# Nanobody variants against a CDC27 family protein

The target is a CDC27 family protein from Aureimonas sp. AU40.

Target sequence: APREKVKVRQVGKRGGGGRDKLLAQAQSQFDAGDYNSALATLDQHEKTHGHNRGAEILKGWTNLKMSRYSEARAIFKAEDKRGSSRDTRFGIGATFNSQYNSWR

Starting nanobody (VHH, 113 residues): QVQLVESGGGLVQPGRSLRLSCAASGYFFRYLTSAWYRQAPGKQRELVASIKTNGKANYADSVKGRFTISRDNGKNTVYLQMNSLKPEDTAVYYCNVEFAPYWGQGTQVTVSS

A model of the two together, with the target as the first chain:
């Protein structure tokens, strides 16, 4: 069956390969459903390179996939406070909707 | 306000094709499983096809071999290519992403001889 592959394009990469590699690794782990490994890789990225908005967004979705509603919500709210966007607002809403559905 | 917006429906004869599109602002399709559902009058909404973040697709038995789900992360758009359409494919088609708290208006597909 045909399927569209997601291609990761390297944009703006300039000698920062370590951080880029960890983010790409975390994304690949998330895509495979390996959420615990994704979180470990994201923790390593933060310890090595500090705060990264894309990493936090991925961390939020990872926690939500694991049904960690409060932790996912806190992550999205923190990023929303740093700069509100459709991704952060949708993430916050998703944590409430998913938690509500878990009570059915 | 941004919504999931379905388009591409219409009235077609059996055996013809249609391509549905689902667009939204943001890149949340990147992080979440996307899906097409359909609802015929008087029936419950049913899953038609889904596509995971790794590109793996699943299909309802009634559409396997005829429908293809795909996505374009650059355009933040999910597609449903519908070939060999049958009258029983007549429905309103909706896109959704996992955890989304809302549905769009959908796009009507009518297959009539």
């Amino acid at each position: 069956a045909p399927r569209e592959k997601v291609k990761v394009r390297q944009v703006g990469k300039r000698g920062g390969g370590g951080r880029d590699k960890l983010l790409a690794q975390a994304q690949s782990q998330f895509d495979a459903g390996d959420y615990n490994s994704a979180l470990a890789t994201l923790d390593q990225h933060e310890k090595t390179h500090g705060h990264n908005r894309g990493a936090e967004i991925l961390k939020g979705w990872t926690n939500l996939k694991m049904s960690r509603y409060s932790e996912a919500r806190a992550i999205f709210k923190a990023e929303d406070k740093r700069g509100s966007s459709r991704d952060t607002r949708f993430g916050i809403g998703a944590t409430f909707n998913s938690q509500y559905n878990s009570w059915r | 306000q941004v919504q999931l917006v379905e388009s591409g429906g219409g009235l077609v004869q059996p055996g013809r094709s249609l391509r549905l599109s689902c667009a939204a602002s943001g890149y949340f399709f990147r992080y979440l499983t996307s899906a097409w559902y359909r609802q015929a009058p008087g029936k419950q909404r049913e899953l038609v096809a889904s596509i995971k973040t790794n590109g793996k697709a699943n299909y309802a038995d009634s559409v396997k071999g005829r429908f293809t789900i795909s996505r374009d992360n650059g355009k933040n758009t999910v597609y449903l290519q519908m070939n060999s359409l049958k009258p029983e494919d007549t429905a309103v088609y909706y896109c959704n992403v996992e955890f989304a708290p809302y549905w769009g208006q959908g796009t009507q597909v009518t297959v009539s001889s």

The site lies on helices. Target F30, I57, L58, W61, L64, F90 and A94 offer nonpolar surface, accompanied by polar residues such as Q27, S28, D31, K65, R86, D87 and N97. Numbering runs sequentially along each chain, without an antibody scheme.

All structures and changes in binding here come from computation, and none has been checked by measurement. Each variant is built on and compared with the baseline, the best design up to that point.

## F99→W + A100→M

If F99→W + A100→M is tested, it should come out ahead of the starting design. In CDR3, W99 keeps phenylalanine's contacts with target L64, K65, A94 and S98 and its backbone hydrogen bond to N97, and also reaches W61. M100 lies against target F90, as alanine does, but offers more nonpolar surface.

The pose shifts, and binder E98 meets target W103. Either change could supply the gain, and both enter the baseline.

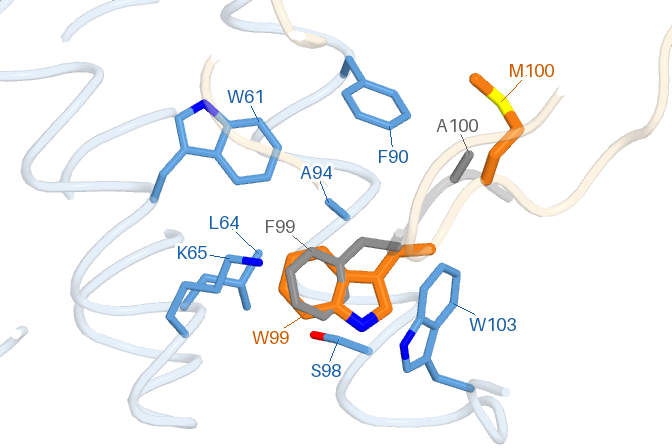
F99→W + A100→M near target W61, L64, K65 and F90, with old side chains gray, new ones orange and target residues blue. The close-ups each come from a single predicted structure, whose polar contacts are dashed; the text goes by what most predictions agree on, which may be fewer bonds.

## L32→Y + N54→L

If L32→Y + N54→L is introduced, binding is predicted to weaken sharply. In the baseline, CDR1's L32 rests against target W61 and F90, and CDR2's N54 against target D31. The variant cannot be placed reliably. Tyrosine may be too bulky here, and leucine may be a poor neighbour for an aspartate.

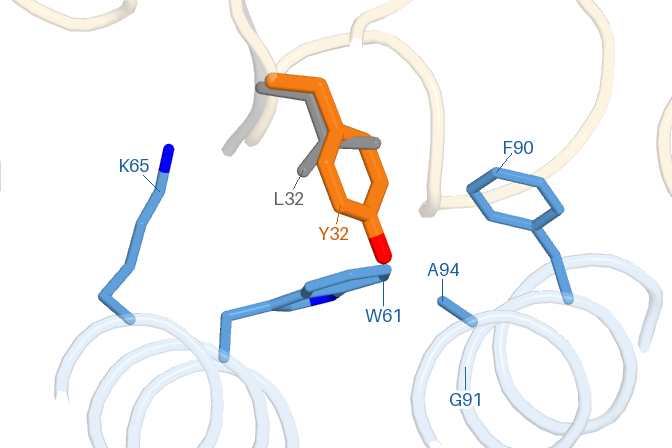
L32→Y laid onto the earlier pose, with target W61, K65 and F90.

## Y27→V + W99→Q

Y27→V + W99→Q seems to diminish predicted affinity. Glutamine gives up tryptophan's broad nonpolar contact and only grazes target N97, a plausible cause of the loss. In CDR1, position 27 trades a backbone hydrogen bond to target D87 for simple packing. The binder shifts, losing contact with target R86 and W103, and the baseline stands.

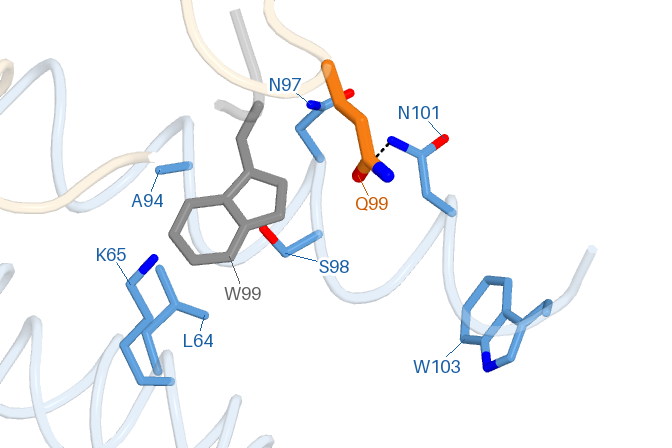
W99→Q among target L64, K65, A94 and N97.

## F28→I + W99→F

Predicted binding improves after F28→I + W99→F. In CDR1, the smaller I28 keeps the contact with target F90. The restored F99 lies against target W61, L64, A94 and S98, without tryptophan's K65 contact or backbone bond to N97.

These contacts do not explain the gain, but they suggest that a single ring is enough at 99. The baseline now differs from the start by F28→I + A100→M.

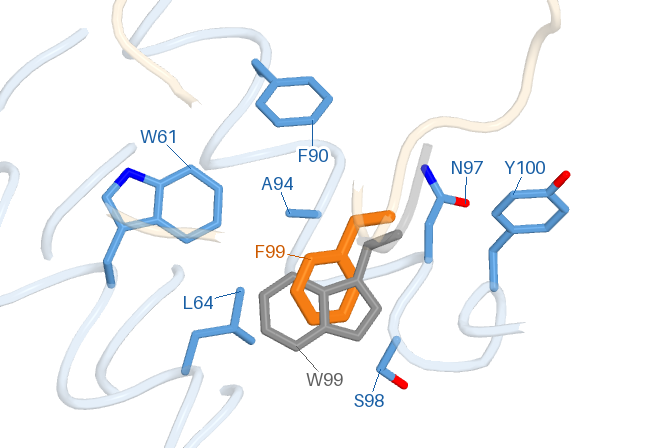
W99→F with target W61, L64, A94 and S98.

## R30→Y + L32→Y

If tested, R30→Y + L32→Y should fall far behind the baseline. Binder R30 only brushes target Q27, F30 and D31, whereas L32 sits against the rings of target W61 and F90. No dependable pose emerges. Both variants with Y32 share this result, which suggests crowding at that position, though neither isolates it.

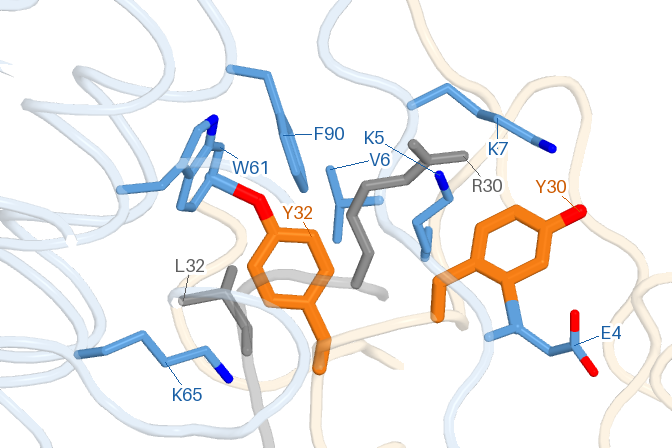
R30→Y + L32→Y with target E4 to K7, W61, K65 and F90.

## S50→Y + E98→D

With S50→Y + E98→D introduced, binding is expected to weaken greatly. CDR3's E98 forms a salt bridge with target K65 and touches target W103, while CDR2's S50 has no consistent partner. The variant's placement is uncertain. Aspartate keeps the charge but may be too short for the bridge, and a large ring at 50 could disturb neighbouring loops.

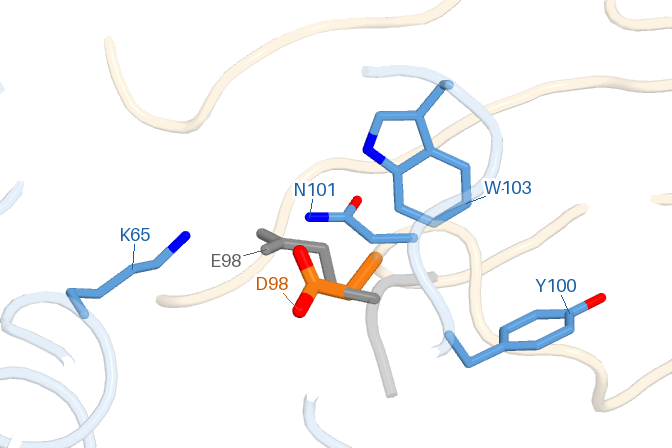
E98→D laid onto the earlier pose, with target K65, Y100, N101 and W103.

## G26→L + R30→Q

G26→L + R30→Q appears to lower modelled affinity. Both CDR1 positions begin with only glancing contacts. In a shifted pose, L26 reaches target F90 and Q30 makes a backbone hydrogen bond to target Q27. The added contacts leave the loss unexplained, although the loop may need glycine's flexibility.

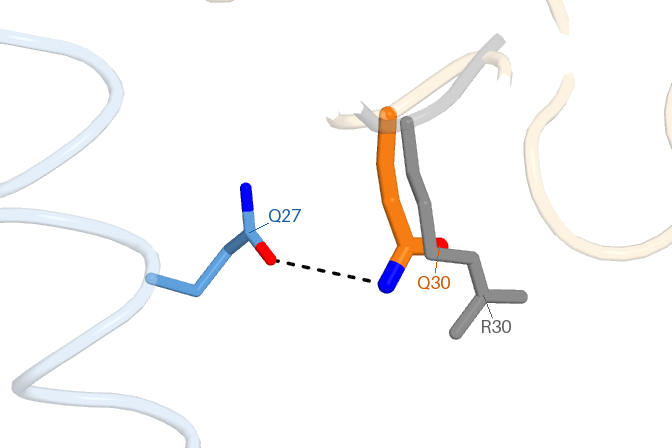
R30→Q beside target Q27, with the old binder laid onto the new pose.

## I28→V + T53→G

Computed binding strengthens after I28→V + T53→G. Binder position 28 moves from target F90 to D87. In CDR2, threonine's faint contact with target F30 and D31 gives way to a backbone hydrogen bond from G53 to D31.

As the pose shifts, binder Y31 gains a backbone bond to target Q27, L32 meets target F30, and K52 meets target D31. The contacts of binder V2, L32 and F99 with target R86, F90 and S98, respectively, are lost. Removing a side chain may let CDR2 settle closer, though valine could also contribute. Both changes join the baseline.

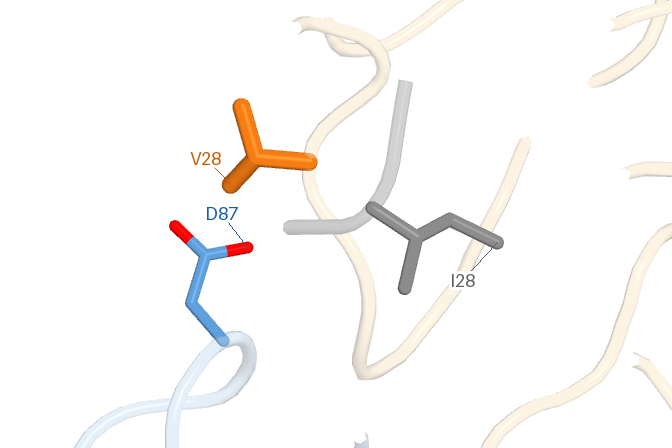
I28→V beside target D87, with the old binder laid onto the new pose.

## Y31→S + L32→I

In a test, Y31→S + L32→I should trail the baseline by a wide margin. S31 keeps the backbone bond to target Q27 but loses the ring's packing against I57, L58 and W61. I32 retains leucine's partners, target F30 and W61, while binder N54 loses its hydrogen bond to target S28. The missing ring is a likely cost.

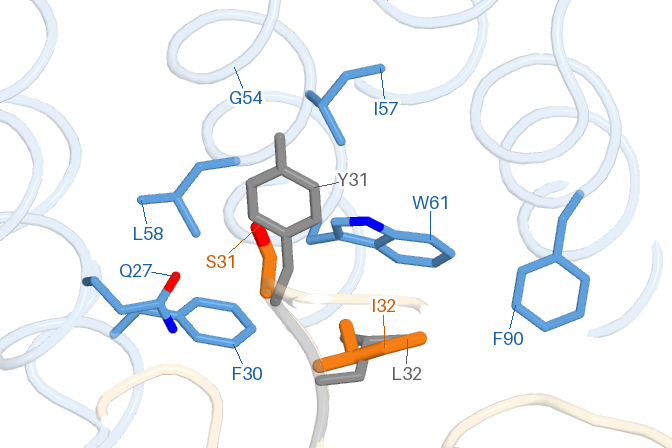
Y31→S + L32→I with target Q27, F30, I57, L58 and W61.

## K52→R + G53→T

If K52→R + G53→T is introduced, binding is predicted to weaken. Arginine does not hold lysine's contact with target D31, although T53 hydrogen-bonds to that residue. The pose regains the older contacts with target R86 and F90, while binder L32 leaves target F30 and binder Y31 and N54 lose their bonds to target Q27 and S28. This partial reversal supports a role for G53 in setting the pose.

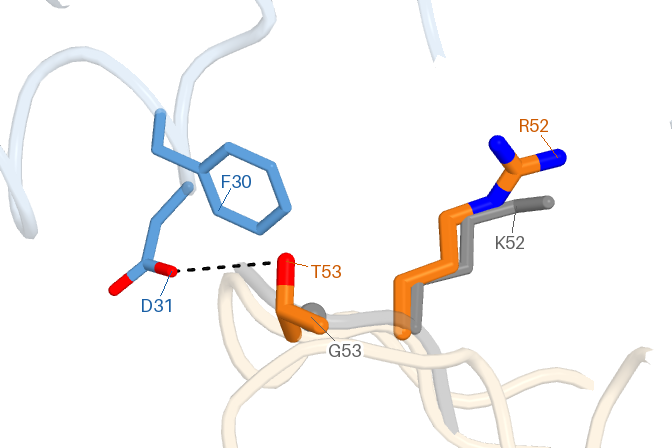
K52→R + G53→T near target F30 and D31, with the old binder laid onto the new pose.

## Y31→F + F99→A

Y31→F + F99→A seems to cut predicted affinity severely. F31 preserves tyrosine's contacts and adds target G54. A99, however, loses the packing against target W61, L64, K65 and A94. The damage probably comes mainly from CDR3, where a methyl group cannot cover the surface that a ring does.

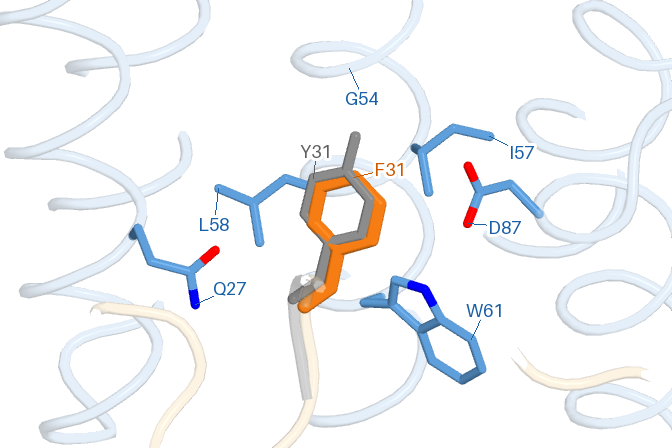
Y31→F with target Q27, G54, I57, L58 and W61.

## L32→M + P101→G

Modelled binding deteriorates markedly after L32→M + P101→G. M32 still touches target F30 and W61, and CDR3 position 101 exchanges a light contact with target N97 for equally light ones with target Y100 and W103. The pose shifts, and binder F99 leaves target A94. Both new residues are more flexible, so ordering the loops may cost more.

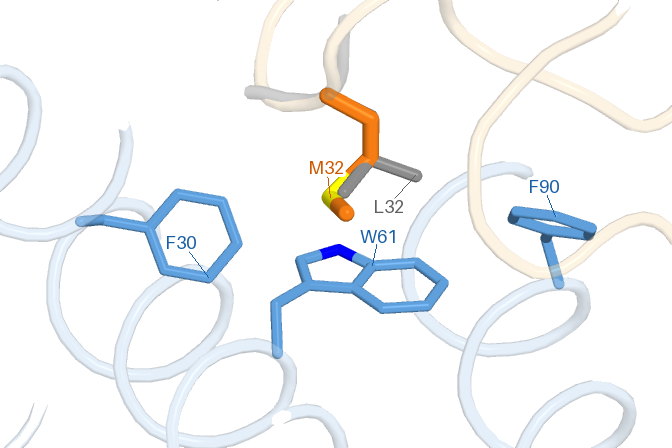
L32→M with target F30, W61 and F90.

## Y31→K + G53→D

If Y31→K + G53→D is tested, it should finish far behind the baseline. With no trustworthy pose, only the old contacts offer clues. Lysine brings a charge to where Y31 covers target I57, L58 and W61. Aspartate replaces a glycine bonded to target D31, so the two acids may repel.

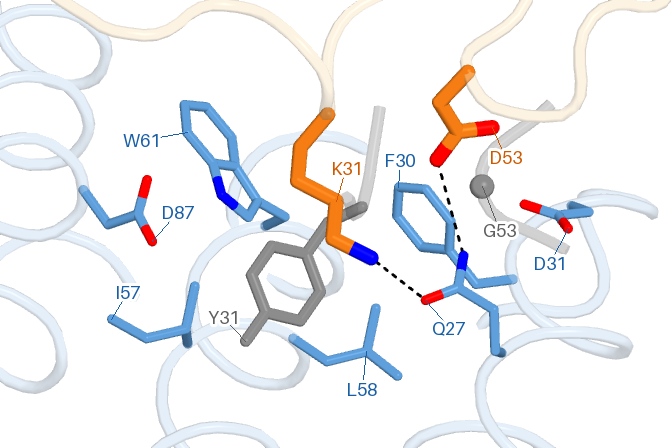
Y31→K + G53→D with target D31, I57, L58 and W61.

## G53→N + N54→H

Introducing G53→N + N54→H is expected to weaken binding substantially. Baseline N54 hydrogen-bonds to target S28 and D31, whereas histidine merely rests against target D31 and A32. N53 exchanges glycine's bond to D31 for bonds to target K65 and the F30 backbone.

The shifted pose restores contacts with target R86, F90 and S98, but separates binder Y31, L32 and K52 from target Q27, F30 and D31, respectively. The new bonds apparently cannot replace the network around D31.

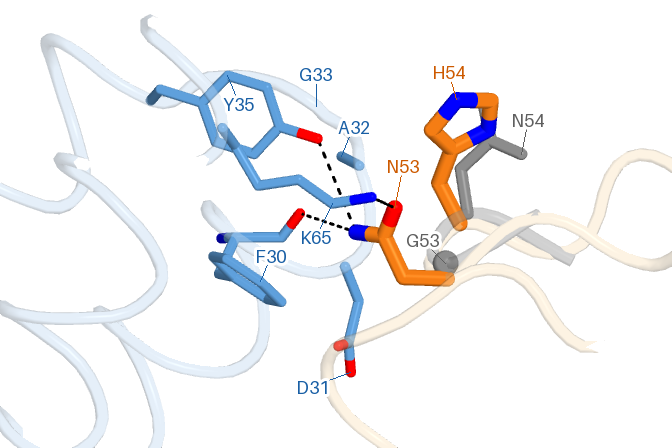
G53→N + N54→H near target F30, D31, A32 and K65, with the old binder laid onto the new pose.

## R30→Q + F99→N

R30→Q + F99→N appears to reduce computed affinity greatly. Binder position 30 skims target Q27 before and after. N99 finds no lasting partner, leaving the contacts with target W61, L64, K65 and A94 unmade. A small polar amide seems ill suited to this largely hydrophobic surface.

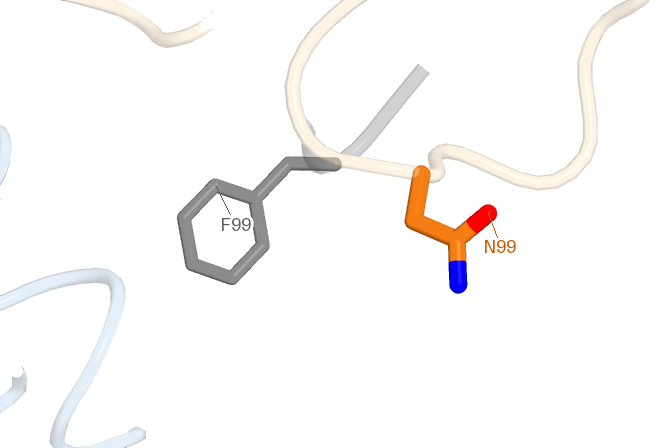
F99→N, with the old binder laid onto the new pose and no target residue close enough to draw.

## Y31→F + F99→L

Predicted binding declines after Y31→F + F99→L. F31 again keeps its contacts and adds target G54. L99 holds only target W61, and binder P101 settles against target N97. This variant differs from Y31→F + F99→A only at 99 and loses less, suggesting that leucine partly fills the ring's place.

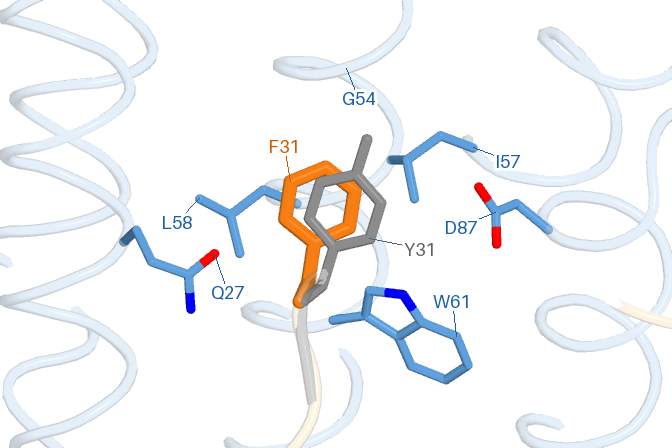
Y31→F beside target G54, I57, L58 and W61.

## Y27→M + L32→V

If tested, Y27→M + L32→V should land far below the baseline. M27 keeps tyrosine's contact with target F90, but the shorter V32 touches target W61 and F90 instead of F30 and W61. Hydrogen bonds from binder Y31, G53 and N54 to target Q27, D31 and S28, respectively, disappear. Leucine's reach may help align both loops.

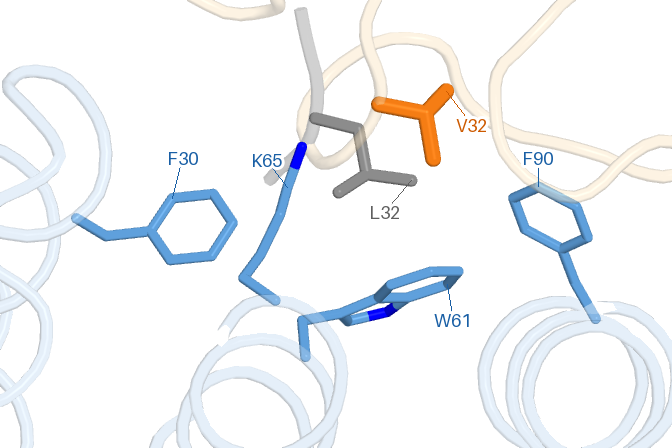
L32→V with target F30, W61, K65 and F90.

## Y31→A + L32→I

If Y31→A + L32→I is introduced, binding is predicted to weaken. A31 keeps the backbone bond to target Q27 but loses I57, L58 and W61, while I32 retains target F30 and W61. Binder N54 loses its bond to target S28, and K52 gains one to the target D31 backbone. The loss is milder than with Y31→S + L32→I, perhaps because of that bond or because alanine better suits nonpolar surroundings.

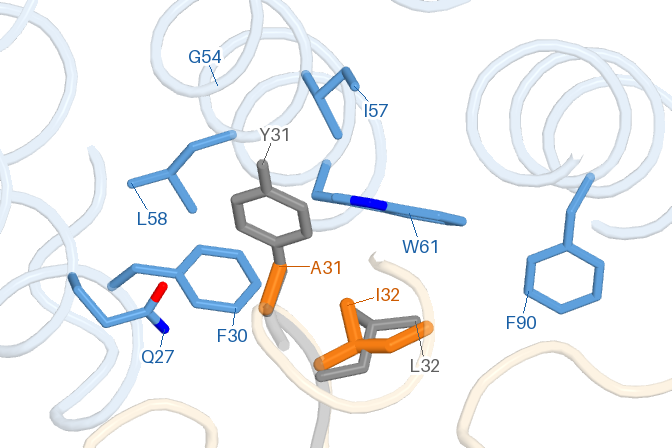
Y31→A + L32→I with target Q27, F30, I57, L58 and W61.

## The resulting design

The best design carries F28→V + T53→G + A100→M, with position 99 back at phenylalanine. It is predicted to bind far better than the start, and its interface is modelled with confidence.

Final sequence: QVQLVESGGGLVQPGRSLRLSCAASGYVFRYLTSAWYRQAPGKQRELVASIKGNGKANYADSVKGRFTISRDNGKNTVYLQMNSLKPEDTAVYYCNVEFMPYWGQGTQVTVSS

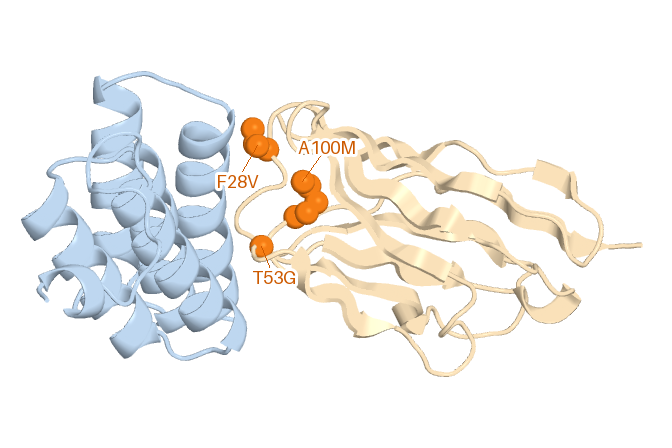
The whole final complex, with the target pale blue, the binder pale orange and side chains that differ from the start as orange spheres.

## What this target wants from a binder

The predictions favor two aromatic anchors: binder Y31 against target I57, L58 and W61, and F99 against target W61, L64, K65 and A94. Tryptophan also covers the latter surface. Leucine is favored at binder position 32, against target F30 and W61. Binder V2, Y27 and M100 add nonpolar contact with target F90, and the compact V28 rests on target D87.

On the polar side, the predictions favor K52, G53 and N54 around target D31, with glycine apparently allowing a close approach and asparagine supplying hydrogen bonds. They also favor keeping binder E98 paired with target K65.

The changes to avoid are small or polar residues at 31 and 99, tyrosine at 32, added side chains at 53, and possibly the loss of G26 or P101. Because the changes come in pairs, most of these single-position preferences remain inferences.